# Antibody Fv design against a Natrialbaceae DUF7344 domain-containing protein

Target: MNANPHAEKCDELLQLLCHRHRRQILRFLDTQPTNTATVDELVEHVDSQSGETSLSTEMHHVHLPKLADSGLIEWDSRSETVRYYPEPLCQDMLRTLRSHNAQSTSV

Starting Fv, with heavy (HC) and light (LC) chains each numbered sequentially: VH: EVQLEESGPELVKPGASVKISCKASGYDLTSRYMNWLRQKPGQGLEWIGWVYVGDELLNEKFKDKATLTADTSSSIVYMHLSSLTSDDNAVYFCTRFSKRSNKAYWGEGTLLTVSS VL: DILMTQTPLSLPVSLGDQASISCRSSQSLLYSNGKNYLEWYLQKPGQSPTLLIYKASNRASGVPDRFSGSGSGTDFTLKISRVEAEDLGVYYCFQTLHAPKTFGAGTKLEVK

The predicted pose of the binder on its target:
Amino acid sequence: MNANPHAEKCDELLQLLCHRHRRQILRFLDTQPTNTATVDELVEHVDSQSGETSLSTEMHHVHLPKLADSGLIEWDSRSETVRYYPEPLCQDMLRTLRSHNAQSTSV
Amino acid sequence: EVQLEESGPELVKPGASVKISCKASGYDLTSRYMNWLRQKPGQGLEWIGWVYVGDELLNEKFKDKATLTADTSSSIVYMHLSSLTSDDNAVYFCTRFSKRSNKAYWGEGTLLTVSS
Amino acid sequence: DILMTQTPLSLPVSLGDQASISCRSSQSLLYSNGKNYLEWYLQKPGQSPTLLIYKASNRASGVPDRFSGSGSGTDFTLKISRVEAEDLGVYYCFQTLHAPKTFGAGTKLEVK
């Protein structure tokens, strides 16, 4: 029954960031001049980095809805554009996960 | 070498539920999507959905029939099928693509028989 | 749901012949990134399916070069330049662009 806002926010971000494709989406958006990209650009980027045969369905039905519901992105379905709203805890988690991946060169 | 091991055949009564498992071993971990398909006797293939850690996407047709879960600690995914009828008689397959080997791997299938 | 129509449903051949299987989708599978989200599978009798072709024209690992996929948008073709006994079975096309993902009804490749 503990209502710790920081721990609850951390849990929500961990659930979002456990999926590598959502991390790839946010990292790509963070590199864009206005933190903005089209859905097509996101699919192309993630598809080029992925080991999947298809990601367009997953983008539209799972990833973008979850990221938008969390408030991390705004997704305009009419223009098919996405804007990322960087947040300190999310940025820290993304940096930590990239740092640990960089320490591991297996495969 | 990637191998997918499905649980064995199931014989159940109408109205029951069943939980089918698919354990991955010896595989490239770059892709974690596990897809589930079914094939009714003498018929073609039907996509049920996929599961990934904390996520699933189901074919709307199966929204009230199937639930997909994953146990990240054991590399096992599960499909729970409820309110079974003879319409659910089929072989159920799990399959996963591996980027390292550039091929899809398949379980041998789990035969489900719902008998009156 | 996207309807995937395969023709023919049964294709009798002599070994060594060419075989051609058509798949038509009720909506375009060409995404704005220029890729077609269409796969081909072979299911041999008593076995699990195996992936032959993904993104319309890319052969999966271990698939002989006698298999080729082509087409774009709504019309796709799988060709087998010289049918061998190991190629016999049922061929399925599968679209992965639209939810739910859907298969064609299958084409049975069999010896005359």

Every structure and binding effect described here was predicted by computation, not measured.

## Round 1

HC D55T removed a CDR-H2 carboxylate that formed salt bridges with target R22 and K66. LC Y37S shortened a CDR-L1 residue resting against target S54. Computed binding fell sharply, and the starting sequence remained the parent. No reliable pose emerged, so the lost charge and lost ring were both plausible causes.

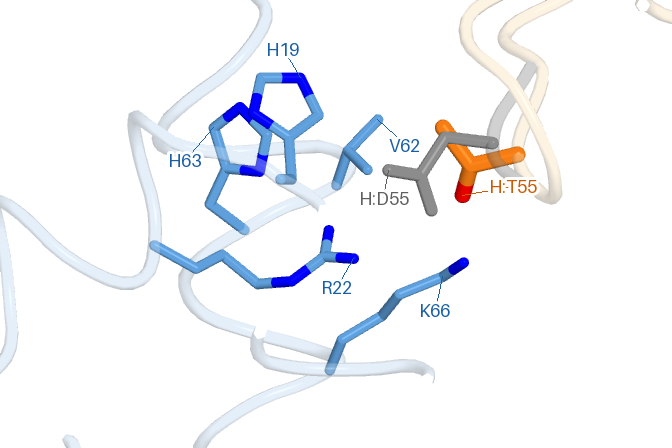
HC D55T overlaid on the parent pose near target R22 and K66, with the old side chain gray, the new one orange and target residues blue. Only one of the repeated predictions is pictured each time, with dashes for its possible hydrogen bonds; the description keeps to bonds found in a majority of the models.

## Round 2

LC N33K changed a CDR-L1 residue that grazed target V43 and E44, and LC L97K a CDR-L3 residue whose backbone hydrogen-bonded to target T57. The pair outperformed in silico and became the parent sequence. LC K33 packed against E44, and the LC K97 backbone bonded to both S56 and T57. Lysine probably suited the acidic helix around E44, though either mutation could have been responsible.

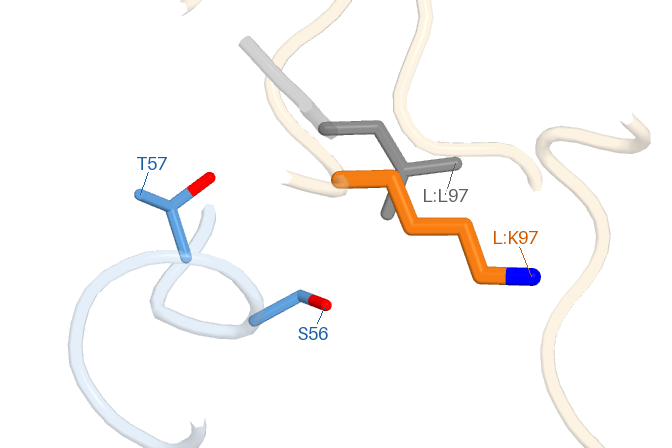
LC L97K beside target S56 and T57.

## Round 3

HC D55E lengthened the acid paired with target R22 and K66, while LC Y31L replaced a CDR-L1 ring lying on target D40 and V43. Computed binding went up, and both mutations were kept. HC E55 retained only the R22 salt bridge, LC L31 additionally reached E44, and CDR-L3 gained hydrogen bonds to target T57 and H61. The smaller leucine may have let the light chain settle more closely.

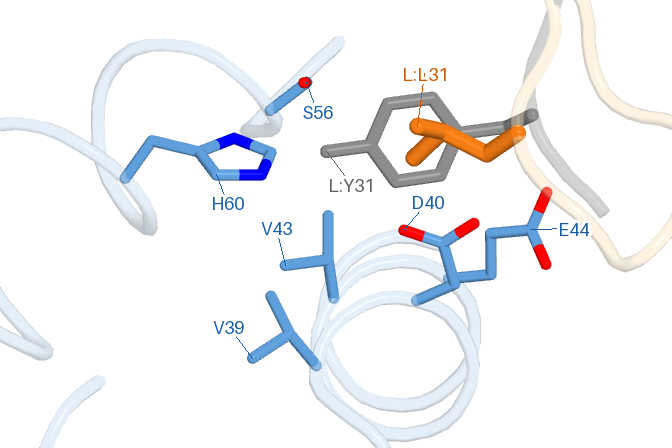
LC Y31L near target D40, V43 and E44.

## Round 4

HC Y33W enlarged a CDR-H1 tyrosine that hydrogen-bonded to target H19, H21 and H63 and packed against E52, L55 and E58. LC K101Y removed a CDR-L3 salt bridge to target E58. A large predicted loss followed, with no dependable pose, and the pair was dropped. Tryptophan may have crowded the histidines, or E58 may have needed its positive partner.

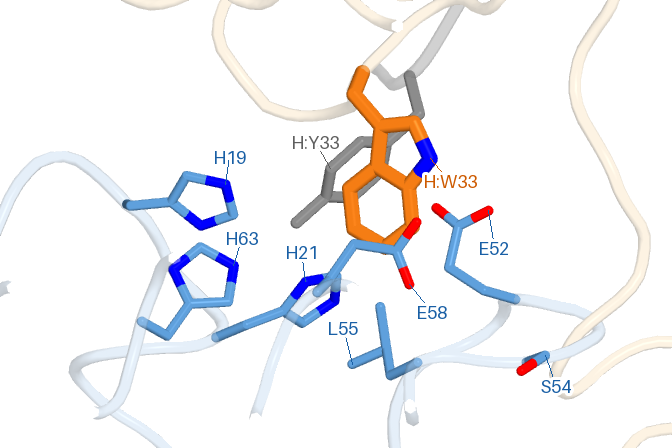
HC Y33W overlaid on the parent pose among target H19, H21, E58 and H63.

## Round 5

LC E39F replaced a CDR-L1 hydrogen-bond partner of target T53. LC A99G trimmed a CDR-L3 residue that packed on target H61 and bonded to it through the backbone. The variant underperformed badly in silico and was discarded. LC F39 touched T53 without bonding, LC G99 only skimmed H61, and neighboring contacts with target E52 and T53 disappeared. Losing these polar anchors likely loosened the fit.

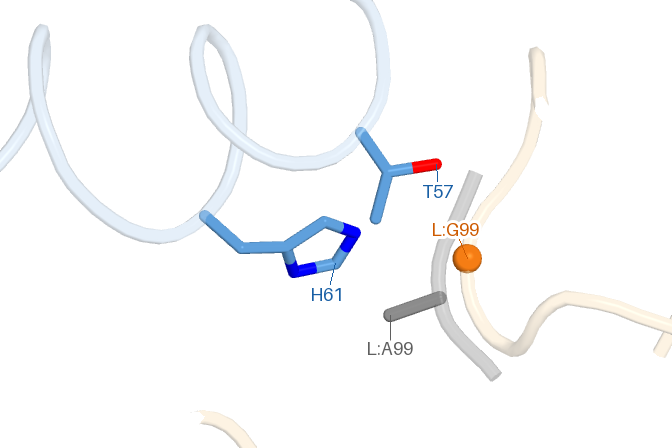
LC A99G beside target T57 and H61.

## Round 6

HC S31T altered a CDR-H1 residue in marginal contact with target R20 and E52, and HC E55Q neutralized the partner of target R22. Computed binding went down, so the parent sequence stayed. HC T31 remained peripheral, while HC Q55 merely brushed R22 and K66, making the lost salt bridge the likelier cause.

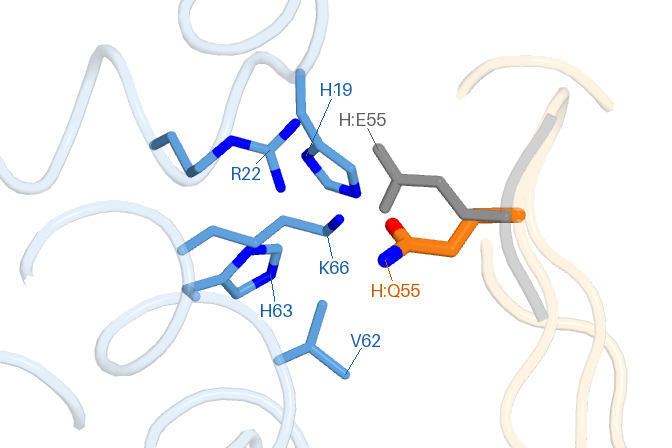
HC E55Q near target H19, R22 and K66.

## Round 7

HC Y52T removed a CDR-H2 ring from target H19, and LC A99Q extended the alanine against target H61. Predicted binding was essentially unchanged, and neither was adopted. HC T52 hardly reached H19, and LC Q99 kept the H61 packing but lost the backbone bond. New contacts from HC W50 to target T57 and from HC E55 to target V62 and K66 may have compensated.

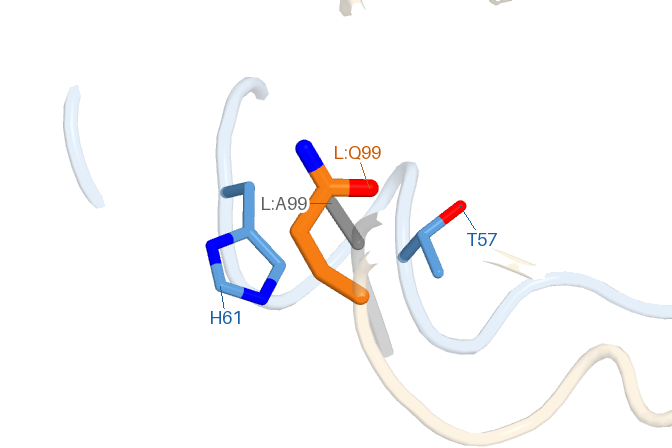
LC A99Q beside target T57 and H61.

## Round 8

LC S32K changed a CDR-L1 residue whose backbone bonded to target D40. LC K101Q neutralized the lysine paired with target E58. The result was a steep predicted loss, leaving the parent in place. LC K32 preserved the D40 contacts, but LC Q101 traded the salt bridge for hydrogen bonds to target S54 and T57, and HC Y33 lost target H21 and L55. Neutral bonds apparently could not replace the charge pair.

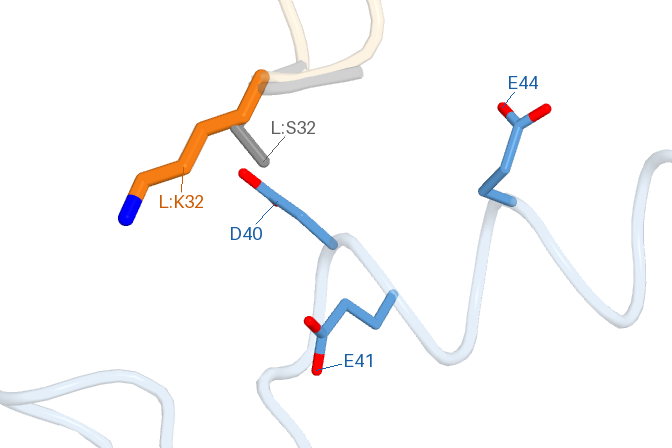
LC S32K near target D40, E41 and E44.

## Round 9

HC Y52A stripped the ring packed on target H19. LC Y37I replaced a tyrosine that now hydrogen-bonded to target D47 and lay against S54 and S56. This pair underperformed in silico and was set aside. HC A52 made no stable contact, LC I37 lost D47, and LC T96 lost its bonds to S54. Since shrinking HC Y52 had been tolerated in round 7, the missing LC Y37 hydroxyl was the stronger suspect.

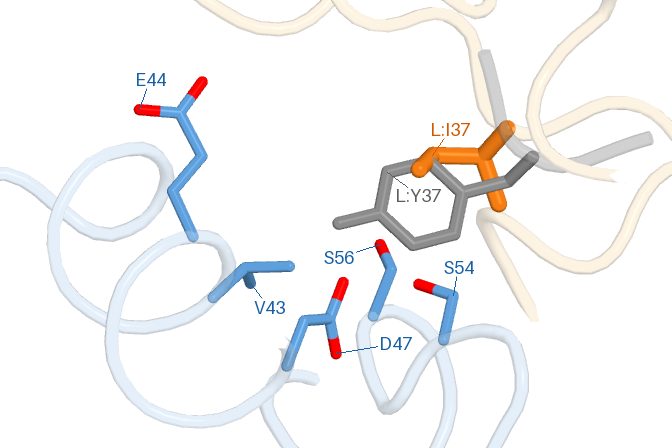
LC Y37I near target D47, S54 and S56.

## Round 10

HC Y33L put an aliphatic side chain where tyrosine bonded to target H19, H21 and H63. LC K33N reverted the lysine on target E44. Computed binding dropped heavily, and neither mutation was kept. The pose was too uncertain to read, although leucine could not have supplied the tyrosine's side-chain hydrogen bonds.

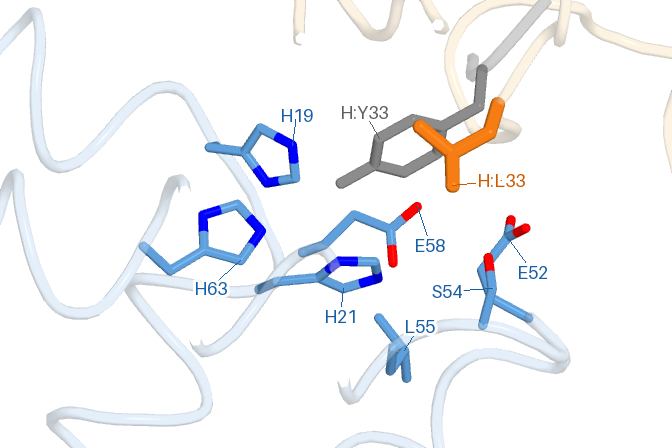
HC Y33L among target H19, H21, E58 and H63.

## Round 11

LC K33N again removed the lysine on target E44, this time with LC T96S, at a CDR-L3 threonine bonded to target S54 and T57. The parent was retained after a large predicted loss. The pose shifted, both new residues made only glancing contact, and HC F97 came away from target E52 and T53. The threonine methyl may have steadied the loop, but its effect was not isolated.

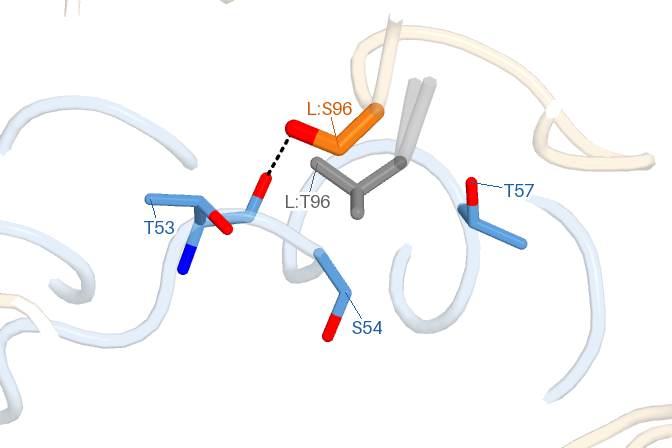
LC T96S near target T53, S54 and T57.

## Round 12

HC E55D shortened the acid bridging to target R22, and LC K33N took the lysine off target E44. In silico, the double reversion underperformed by a wide margin and was rejected. Yet HC D55 regained the K66 salt bridge, and LC N33 hydrogen-bonded to E44. Apart from a lost bond between LC T96 and target S54, the contacts explained little. The recurring losses with LC K33N suggested that the positive charge mattered.

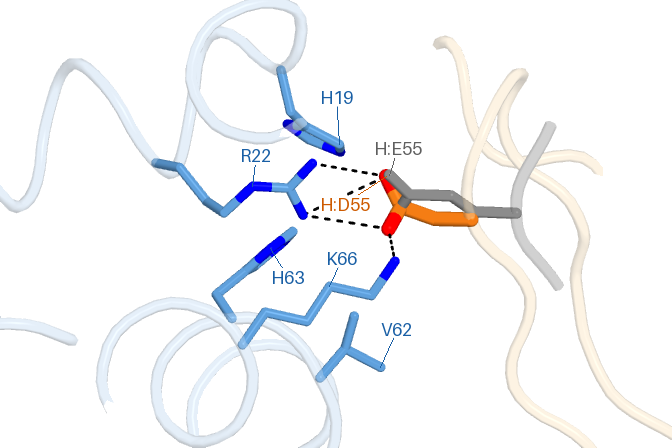
HC E55D near target R22 and K66.

## Round 13

HC Y33N placed a small amide at the target's H19, H21 and H63 cluster, while LC K33H replaced the lysine against target E44. Computed binding went far down, no credible pose formed, and the parent stood. Asparagine was probably too short to stand in for tyrosine, and histidine would have offered little charge.

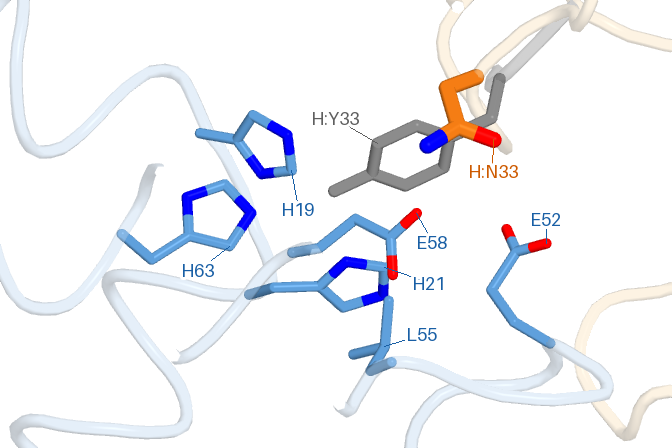
HC Y33N overlaid on the parent pose among target H19, H21 and H63.

## Round 14

HC S31Y enlarged the serine skirting target R20 and E52, and HC K99Y replaced a CDR-H3 lysine packed on target G51. The outcome was a predicted loss, and the pair was not kept. HC Y31 gained packing and a backbone bond with R20, but HC Y99 barely met the target's S50–E52 loop. Other contacts with target E52, T53 and S54 vanished, suggesting that this loop was disturbed.

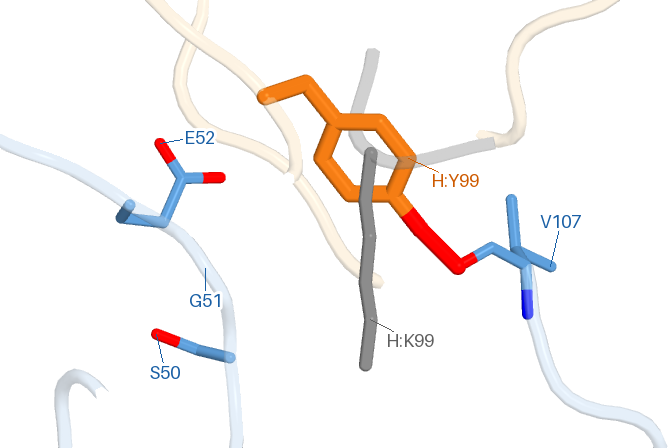
HC K99Y beside target S50, G51 and E52.

## Round 15

LC S32N and LC A99H enlarged small residues whose backbones bonded to target D40 and H61, respectively. Computed binding declined, and the parent sequence carried on. Both new residues packed on the target but lost those bonds, and LC T96 and K97 lost backbone bonds to target T57. The histidine's bulk may have nudged CDR-L3 outward.

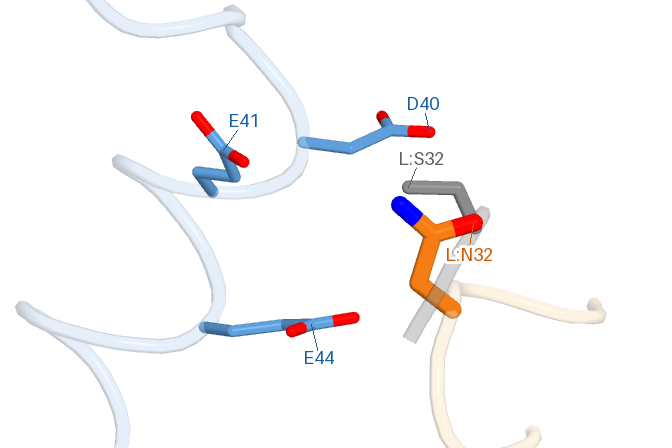
LC S32N near target D40, E41 and E44.

## Round 16

HC S31E added an acid where serine grazed target R20 and E52. HC A104M lengthened a CDR-H3 residue with no consistent target contact. Together they gave a predicted gain and became the parent sequence. HC E31 bonded to R20 through its backbone, HC M104 just reached target T53, and HC V53 and E55 took over target H19 from HC Y33. No salt bridge to R20 appeared, but the acid may have eased repulsion between R20 and HC R32.

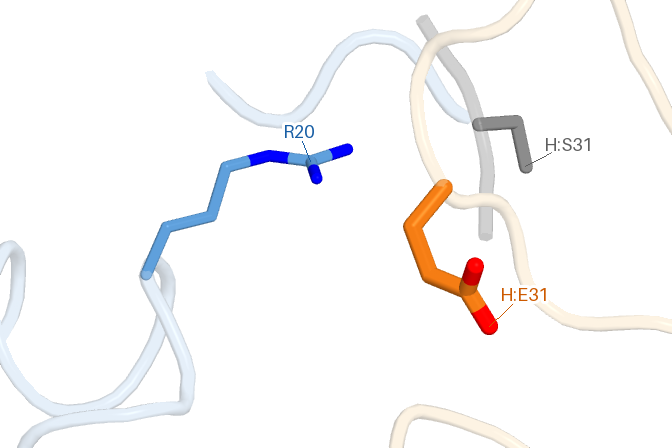
HC S31E beside target R20, with the old binder overlaid on the new pose.

## Round 17

HC Y33Q replaced the tyrosine bonded to target H21, H63 and E52. LC A99P changed the alanine whose backbone bonded to target H61. A large predicted loss, without a trustworthy pose, ruled the pair out. Glutamine lacked the ring and proline the backbone NH, and either could have mattered.

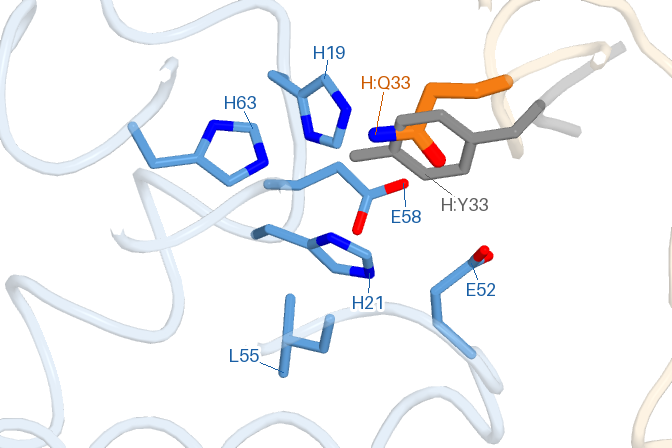
HC Y33Q among target H21, E52, E58 and H63.

## Final design

The round 16 sequence was best overall, far outperforming the start in silico with a confidently modelled interface. It carried HC S31E, D55E and A104M, and LC Y31L, N33K and L97K.

Final sequence: VH: EVQLEESGPELVKPGASVKISCKASGYDLTERYMNWLRQKPGQGLEWIGWVYVGEELLNEKFKDKATLTADTSSSIVYMHLSSLTSDDNAVYFCTRFSKRSNKMYWGEGTLLTVSS VL: DILMTQTPLSLPVSLGDQASISCRSSQSLLLSKGKNYLEWYLQKPGQSPTLLIYKASNRASGVPDRFSGSGSGTDFTLKISRVEAEDLGVYYCFQTKHAPKTFGAGTKLEVK

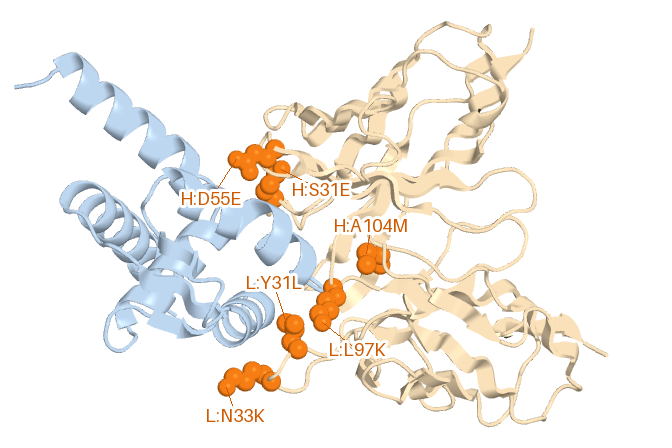
The final complex, with the target pale blue, the binder pale orange and side chains differing from the start as orange spheres.

## What the predictions favor

Mutations were always paired, so preferences at single positions remained inferences. The predictions favored tyrosine at HC 33, against target H21, E58 and H63; every variant replacing it lost a reliable pose. They also favored complementary charges: glutamate at HC 55 by target R22, probably glutamate at HC 31 near target R20, and lysines at LC 33 and LC 101 by target E44 and E58.

The target's T53–H61 stretch was best met by hydrogen bonds from LC E39, LC T96 and the CDR-L3 backbone, with alanine at LC 99. On the D40–D47 helix, the preferred design used leucine at LC 31, serine at LC 32 and tyrosine at LC 37. The changes to avoid were neutralizing the charge partners, removing the polar anchors, or trading backbone hydrogen bonds for extra bulk.